# Designing a minibinder against a CheX-like domain protein

The target was a bacterial chemotaxis phosphatase CheX-like domain-containing protein.

Target sequence: MLFPVGFIVEFAKKIIKSTEEIFNTMIFMEISAGDPLTEGKEVLDCHISAMIGLTGDFSSMLAIHCPGTVGMAITGEMLGMDVEEVDADVKDTLGEIANMVAGGIKQAFAAENVRLELSIPTTVSGKSYTVSSPTKSNRVIIPFDLEQGRFFVEMKYNLT

Starting binder sequence: DRRKEWVITFTPDEDDPDVRRLDVDPRVFDERGRERFDVDLDIEVDFEDGEFVILVDIDLSDPRLRRLELRLRDPDTGRLLNTIEIDFR

The predicted pose of the binder on its target:
């Protein structure tokens, strides 16, 4: 499968469609996608990240980066309970969301005869950090706004 | 035979404006919550452009390993600046 130069728009579309579908059908929270970003680790003031690989016909990684308050709000909605700290439930929930969003992207690529397999999600948490892989790669970041704040879905990919 | 790598960027908050060195105290835990000391783990720290860049490289060939905890301290005062947790699942 060949990917045209400058297909950031195609990844952005798949990210937005999959993320909105998951939030509409599984989480039931209103979200709005913002304009794609290609740089700016300083715009990611996040307390928790969930990461999952999509590999096969090409290599990629999807990450969801949340401020702690946003991660707690999402977890609370999914579990039907008050969540007052970034704990194992928040980490597990973000890992599951990363898996579901990546699953939607995998399906979108399968419709184009591009085969990808998902890894097991990993999570990173802390304060005033960002996280990435050491491999040089193309990157797209989509911000999503909701009542409780803003989270980011990042995809890094290597076409070879 | 499964090595994983992360690049973590950490910026000290405004209450710690003079921090230029980090002491990184790593701890690895298995699926039963037991700390493991027999893990091949490599950590490098640089300070660039007002932030710390932490390169983490770990051998995850043992599938029972579950979590890496990095406690980040100011080596001059001993103050805990951050705790970064990586869950491998």
């Amino acid at each position: 499968m060949l990917f045209p130069v400058g297909f950031i728009v195609e990844f952005a579309k798949k990210i937005i469609k999959s993320t909105e579908e998951i939030f509409n059908t599984m989480i039931f929270m209103e979200i709005s996608a913002g304009d794609p970003l290609t740089e700016g680790k300083e715009v990611l003031d996040c307390h928790i990240s969930a990461m999952i690989g999509l590999t096969g016909d090409f290599s990629s990684m999807l990450a969801i980066h949340c401020p702690g308050t946003v991660g707690m709000a999402i977890t609370g909605e999914m579990l039907g309970m008050d969540v007052e700290e970034v704990d194992a439930d928040v980490k597990d929930t973000l890992g599951e969301i990363a898996n579901m969003v990546a699953g939607g992207i995998k399906q979108a690529f399968a419709a184009e005869n591009v085969r990808l397999e998902l890894s097991i999600p990993t999570t990173v948490s802390g304060k005033s950090y960002t996280v990435s892989s050491p491999t040089k790669s193309n990157r797209v970041i989509i911000p999503f706004d909701l009542e409780q704040g803003r989270f980011f879905v990042e995809m890094k990919y290597n076409l070879t | 035979d499964r090595r994983k790598e992360w690049v973590i960027t950490f910026t000290p908050d405004e209450d710690d404006p003079d921090v230029r060195r980090l002491d990184v105290d790593p701890r690895v835990f298995d699926e039963r919550g037991r700390e493991r000391f027999d893990v091949d783990l490599d950590i490098e720290v640089d300070f660039e452009d007002g932030e710390f860049v932490i390169l983490v490289d770990i051998d995850l060939s043992d599938p029972r390993l579950r979590r890496l905890e990095l406690r980040l301290r100011d080596p001059d005062t001993g103050r805990l600046l951050n705790t970064i947790e990586i869950d491998f699942r």

All structures and binding effects described here were predicted by computer, not measured.

## E5I/N82W/D87S/F88Y

E5I/N82W/D87S/F88Y was predicted to diminish binding sharply. In the starting binder, Glu5 packed against target Pro134, Asn82 hydrogen-bonded to the backbone of target Lys127, and Phe88 grazed target Ile120 to Thr122. Binder Asp87 formed a salt bridge with target Lys91 and hydrogen-bonded to target Thr123. Serine lacks the charge for that bridge, but the variant could not be placed reliably, and no single substitution could be blamed. The starting sequence remained the working design.

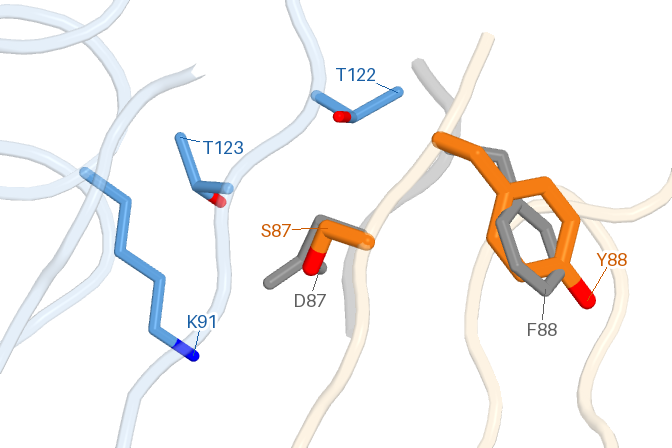
D87S/F88Y overlaid on the earlier pose near target Lys91, Thr122 and Thr123, with old side chains gray, new ones orange and target residues blue. These views use one predicted model apiece and draw its polar contacts as dashes; the discussion ignores those that don't recur across predictions.

## E5L/E85S/I86F/R89Q

Predicted binding was essentially unchanged by E5L/E85S/I86F/R89Q, which was not kept. Binder Ser85 lost glutamate's salt bridge to target Lys91 but retained the backbone hydrogen bond to target Ser125. The binder's larger Phe86 reached target Thr122 as well as Val124, its Leu5 still lay against Pro134, and its Gln89 packed against Ile120. Either the bridge mattered little or the added packing offset its loss.

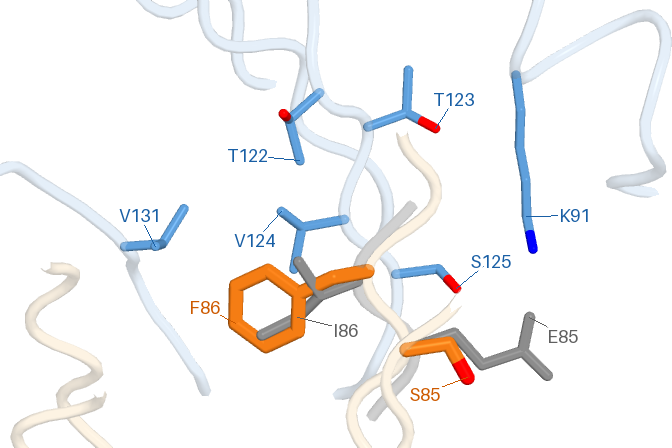
E85S/I86F with target Lys91, Thr122, Val124 and Ser125.

## E5I/I8Y/T9N

E5I/I8Y/T9N was predicted to diminish binding greatly and was discarded. All three substitutions lay in the binder's first strand, where Ile8 had packed against target Tyr129 and Val131, and Thr9 had paired backbone to backbone with target Thr130. Replacing these β-branched residues, which favor strands, may have disturbed the pairing, although no dependable pose emerged to show it.

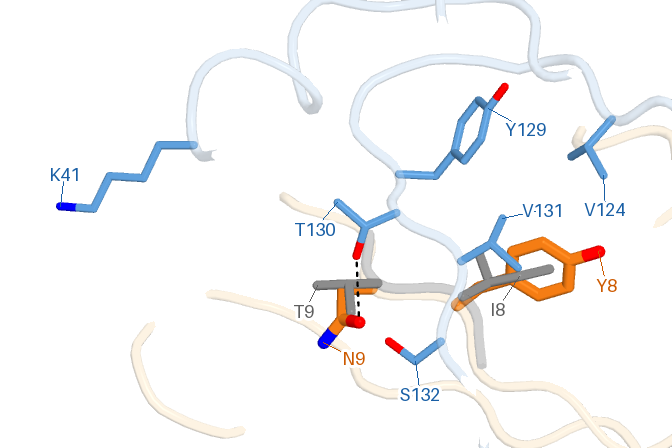
I8Y/T9N with target Tyr129, Thr130 and Val131.

## L70Q

On its own, L70Q was predicted to diminish binding severely, and it was set aside. Leu70, in the binder's fifth strand, had no persistent contact with the target, and the variant's placement was uncertain. The contacts did not explain the result.

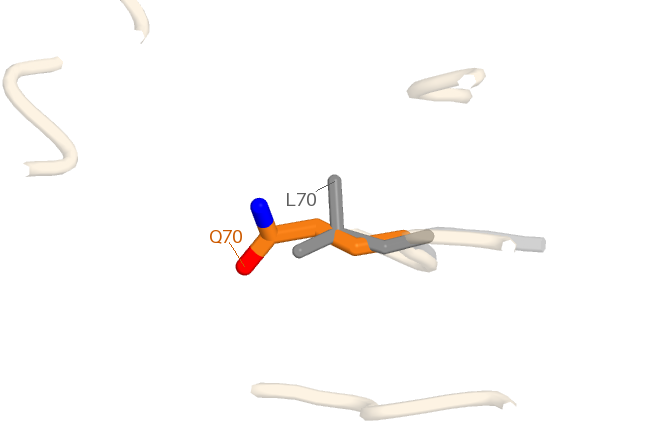
L70Q, with no target residue near enough to draw.

## V7Y/E85D/I86F

V7Y/E85D/I86F left predicted binding about level, so the working design stood. Like valine, binder Tyr7 bonded to the backbone of target Ser132 and packed against Pro134. Binder Phe86 stayed on target Val124. Binder Asp85 kept its backbone bond to target Ser125 but, though acidic, made no bridge to Lys91, again suggesting that this bridge was expendable.

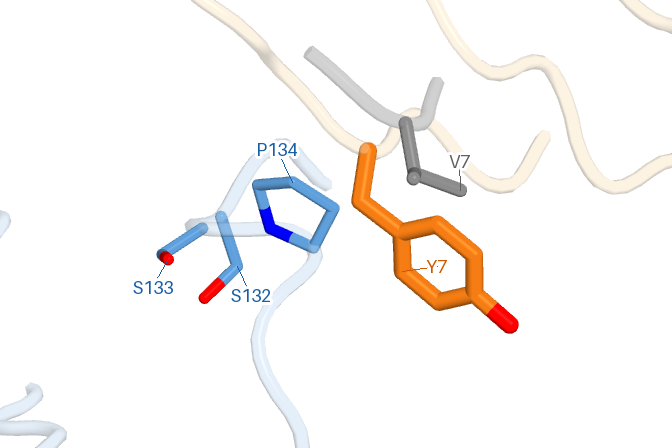
V7Y with target Ser132, Ser133 and Pro134.

## E5M/D87Y/R89H

E5M/D87Y/R89H was predicted to diminish binding and was dropped. Binder Met5 stayed on target Pro134, while binder His89 gained packing and hydrogen bonds around target Lys91, Asp92 and Pro121 to Thr123. Binder Tyr87 hydrogen-bonded to target Asp92 and kept the backbone pairing with Thr123, but lost aspartate's additional bond to Thr123 and its bridge to Lys91. The broader contact may have been a poor exchange for that charge pair.

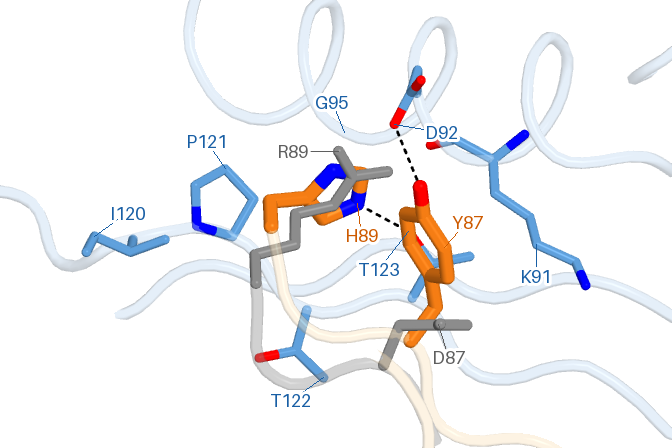
D87Y/R89H with target Lys91, Asp92, Pro121 and Thr123.

## E5R/E14D/E31D/L55F

Binding was predicted to diminish with E5R/E14D/E31D/L55F, so none of these was retained. Binder Arg5 packed against target Pro134 as glutamate had, and binder positions 14, 31 and 55 made no lasting target contact before or after. Binder Arg89 even gained packing on target Ile120, leaving the decline unexplained.

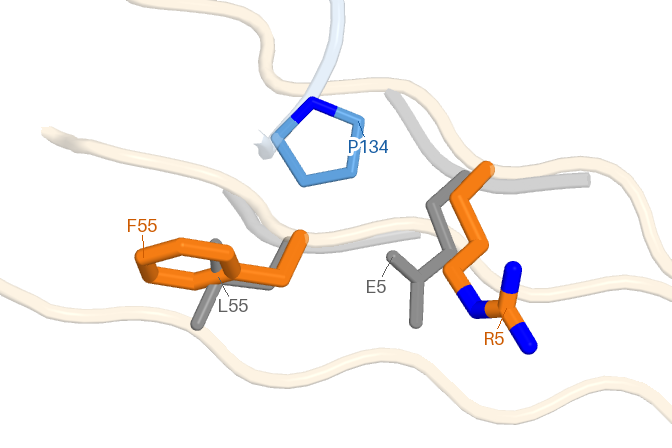
E5R/L55F with target Pro134.

## E5A/F10R/D87N/R89T

E5A/F10R/D87N/R89T was rejected, being predicted to diminish binding steeply. It replaced binder Phe10, which had rested on target Ser128, with a charged residue, and removed the charge that binder Asp87 had offered target Lys91. It also shortened the binder side chains near target Pro134 and Pro121. Without a trustworthy pose, these effects could not be separated.

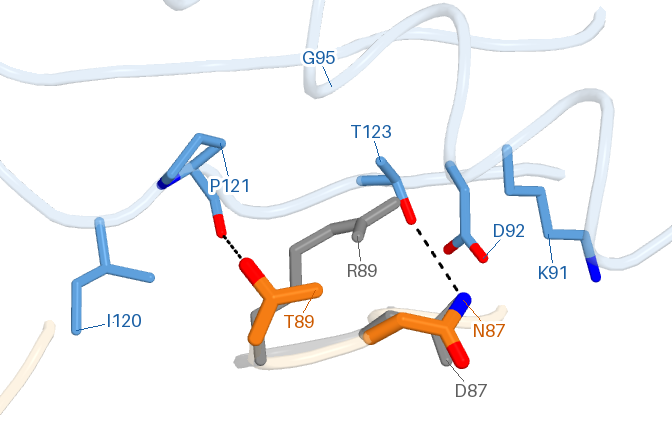
D87N/R89T with target Lys91, Asp92, Pro121 and Thr123.

## E5Y/I84H/D87A

E5Y/I84H/D87A was predicted to diminish binding and was not adopted. The binder moved to a different pose, in which none of the new residues touched the target consistently. Alanine could not reproduce binder Asp87's side-chain interactions with target Lys91 and Thr123, which may have contributed, but histidine had also replaced binder Ile84 beside target Val124 and Tyr129.

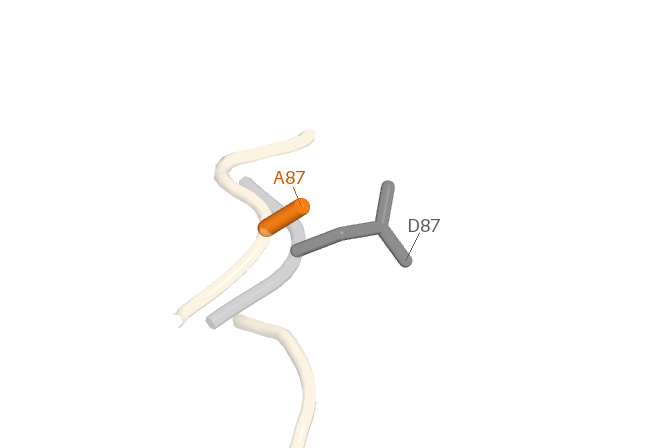
D87A, with the old binder overlaid on the new pose and no target residue near enough to draw.

## P17A/N82S/E85T

P17A/N82S/E85T was predicted to boost binding and became the working design. Binder Ser82 kept the hydrogen bond to the backbone of target Lys127 while giving up asparagine's packing there. Binder Thr85 stayed paired with target Ser125, without a bridge to Lys91, and loop position 17 made no steady contact. Threonine's preference for strands might have stabilized the binder's edge, but the gain belonged to the combination.

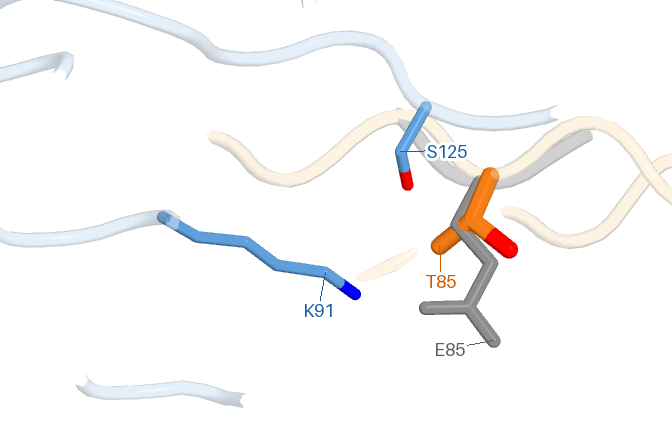
E85T with target Lys91 and Ser125.

## E5M/W6Y/T85S/F88A

The variant E5M/W6Y/T85S/F88A was predicted to diminish binding and went no further. Binder Trp6 had spanned target Met51, Thr122 and Val131, whereas the smaller tyrosine reached only Thr122. Binder Ala88 lost phenylalanine's light touch on that same threonine, while binder Met5 and Ser85 preserved the earlier contacts. Reduced nonpolar coverage was one plausible cause, and the loss of strand-favoring Thr85 another.

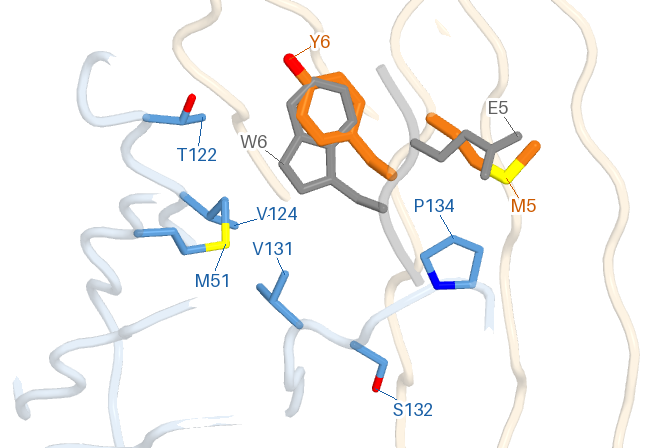
E5M/W6Y with target Met51, Thr122, Val131 and Pro134.

## I84V

I84V made no appreciable difference to predicted binding and was not carried forward. Both binder side chains only brushed target Val124, Ser125, Gly126 and Tyr129. Valine kept the β-branched, nonpolar character, and isoleucine's extra carbon apparently added little.

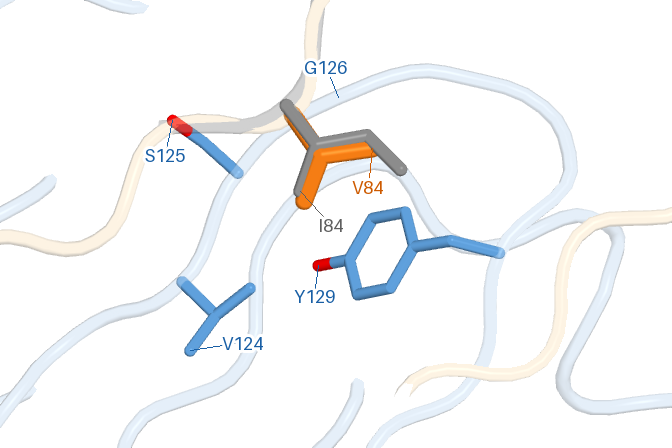
I84V with target Val124, Ser125, Gly126 and Tyr129.

## L55I/I84V/I86L/R89M

With L55I/I84V/I86L/R89M, predicted binding again held steady, and the working design was unchanged. Binder Leu86 packed against target Val124 as isoleucine had, Val84 remained peripheral, and Ile55 lost a faint contact with target Pro134. Binder Met89 packed against target Asp92 and Pro121 and bonded to the latter's backbone, with no evident net benefit.

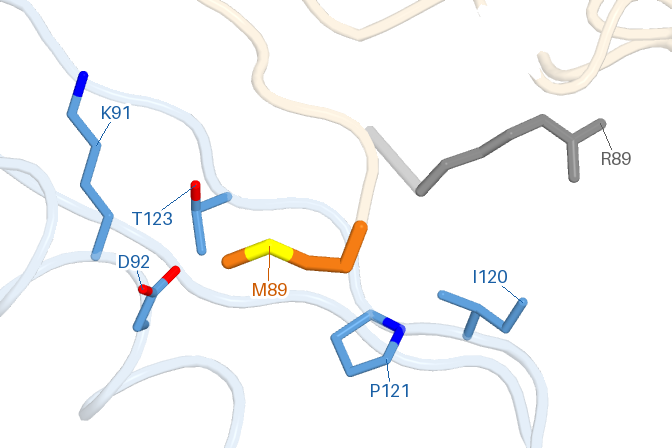
R89M with target Asp92, Ile120 and Pro121.

## W6V/I8L/T85Y/I86S

W6V/I8L/T85Y/I86S was predicted to bind about as well as the working design and was not kept. The pose changed, however, and the substituted binder positions lost their contacts with target Met51, Thr122, Val124, Ser125 and Val131. A similar result from a different arrangement said little about whether the original interface tolerated these residues.

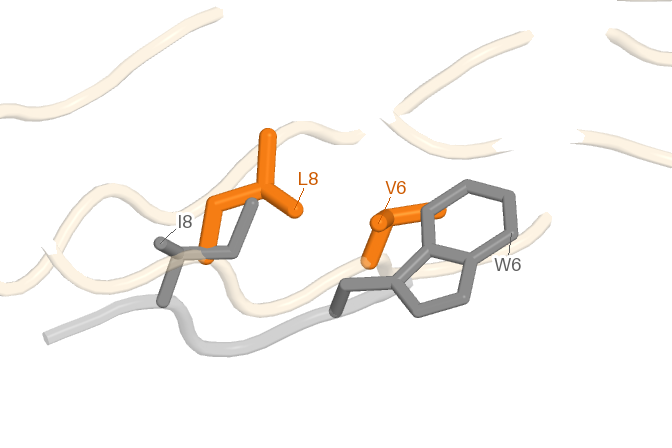
W6V/I8L, with the old binder overlaid on the new pose and no target residue near enough to draw.

## I86P

I86P alone was predicted to diminish binding and was discarded. The binder shifted pose, and its position 86 no longer packed against target Val124. Proline lacks a backbone amide hydrogen and fits strands poorly, so it probably distorted the binder segment that had paired with target Thr123 and Ser125.

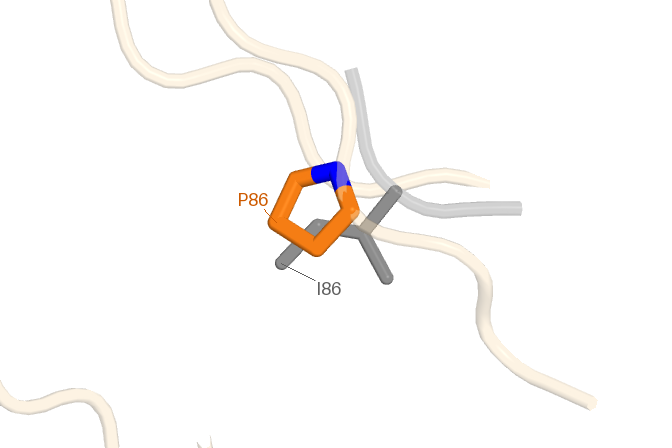
I86P, with the old binder overlaid on the new pose and no target residue near enough to draw.

## E5R/V7I/F37E/L55Y

E5R/V7I/F37E/L55Y was predicted to boost binding, and it became the new working design. Binder Ile7 kept the backbone bond to target Ser132 and packed against Ser132 and Pro134, where valine had packed against Ser133 and Pro134. The binder's Arg5, Glu37 and Tyr55 made no stable target contact, and its Trp6 lost packing on target Met51 and Val131. Isoleucine may have fitted better, but the contacts did not clearly account for the gain.

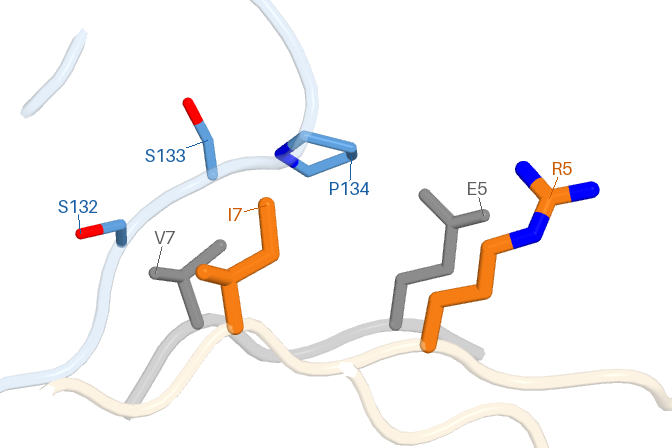
E5R/V7I with target Ser132, Ser133 and Pro134.

## L70Q

Introduced into this working design, L70Q was predicted to boost binding and was kept. Binder position 70 still made no steady target contact, and the only contact change was that binder Ile84 stopped packing on target Tyr129. The same substitution had been strongly unfavorable in the starting sequence, so its effect depended on the background, for reasons the contacts did not reveal.

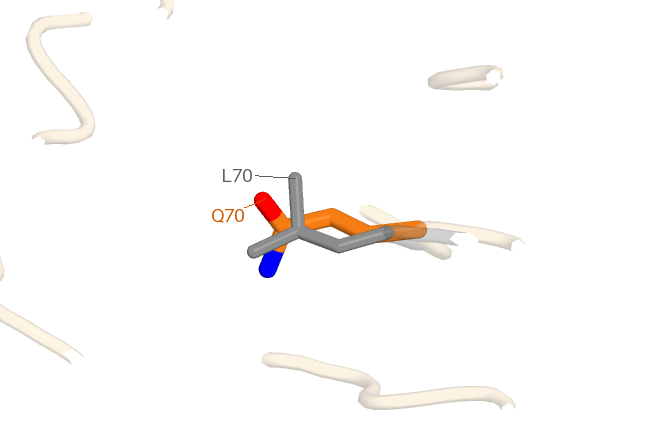
L70Q, with no target residue close enough to show.

## T83S/I86D/D87N

T83S/I86D/D87N was predicted to diminish binding drastically and was rejected. Binder Thr83 had only skimmed target Ser125 to Lys127. The other substitutions put a charge where binder Ile86 had met nonpolar target Val124, and neutralized binder Asp87, the partner of target Lys91. Either could have been costly, but no reliable pose was obtained.

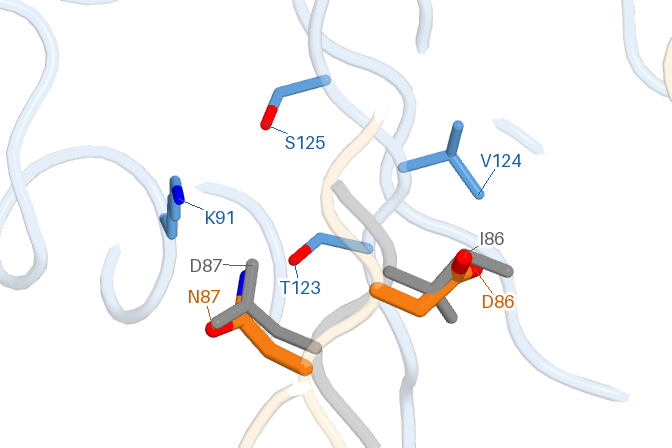
I86D/D87N overlaid on the earlier pose near target Lys91, Thr123, Val124 and Ser125.

## The resulting design

The best design overall carried E5R/V7I/P17A/F37E/L55Y/L70Q/N82S/E85T. It was predicted to bind far better than the starting binder, with a confidently modelled interface.

Final binder sequence: DRRKRWIITFTPDEDDADVRRLDVDPRVFDERGREREDVDLDIEVDFEDGEFVIYVDIDLSDPRLRRLEQRLRDPDTGRLLSTITIDFR

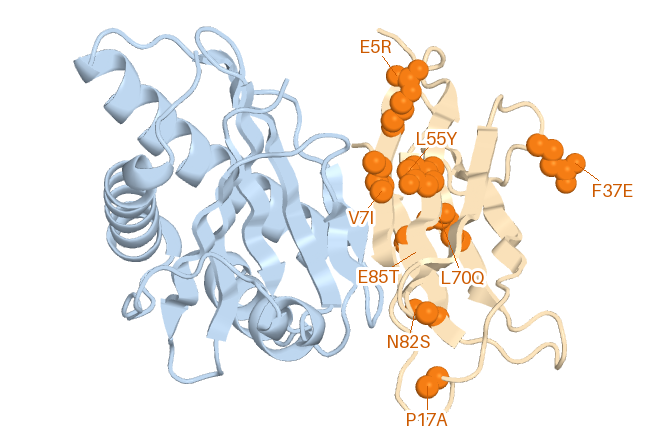
The whole final complex, with the target pale blue, the binder pale orange and side chains that differ from the start as orange spheres.

## What this target wants from a binder

The predictions favored backbone pairing along two binder strands. Binder Ile7, Thr9 and Thr11 paired with target Ser132, Thr130 and Ser128, while binder Thr85 and Asp87 paired with target Ser125 and Thr123. Strand-compatible residues suited these segments, and β-branched Ile7 and Thr85 each arrived in an improved combination.

Among binder side chains, the predictions favored aspartate at 87, facing target Lys91 and Thr123. Every variant that replaced it fared worse, although it was never changed alone. Position 86 suited a nonpolar residue against target Val124, with isoleucine, leucine and phenylalanine all accommodated. Binder Ile7 packed on target Pro134, Phe10 rested on target Ser128, and the small, polar Ser82 sufficed to bond to the backbone of target Lys127. Binder Arg89 ended with a salt bridge to target Asp92, though variants with glutamine or methionine there had held level, and position 85 needed no charge.

The predictions argued against proline at binder position 86 and, less directly, against a charge there or the loss of Asp87. Extra contacts alone did not ensure better predicted binding, and substitutions away from the interface, such as L70Q, had to be judged afresh in each background.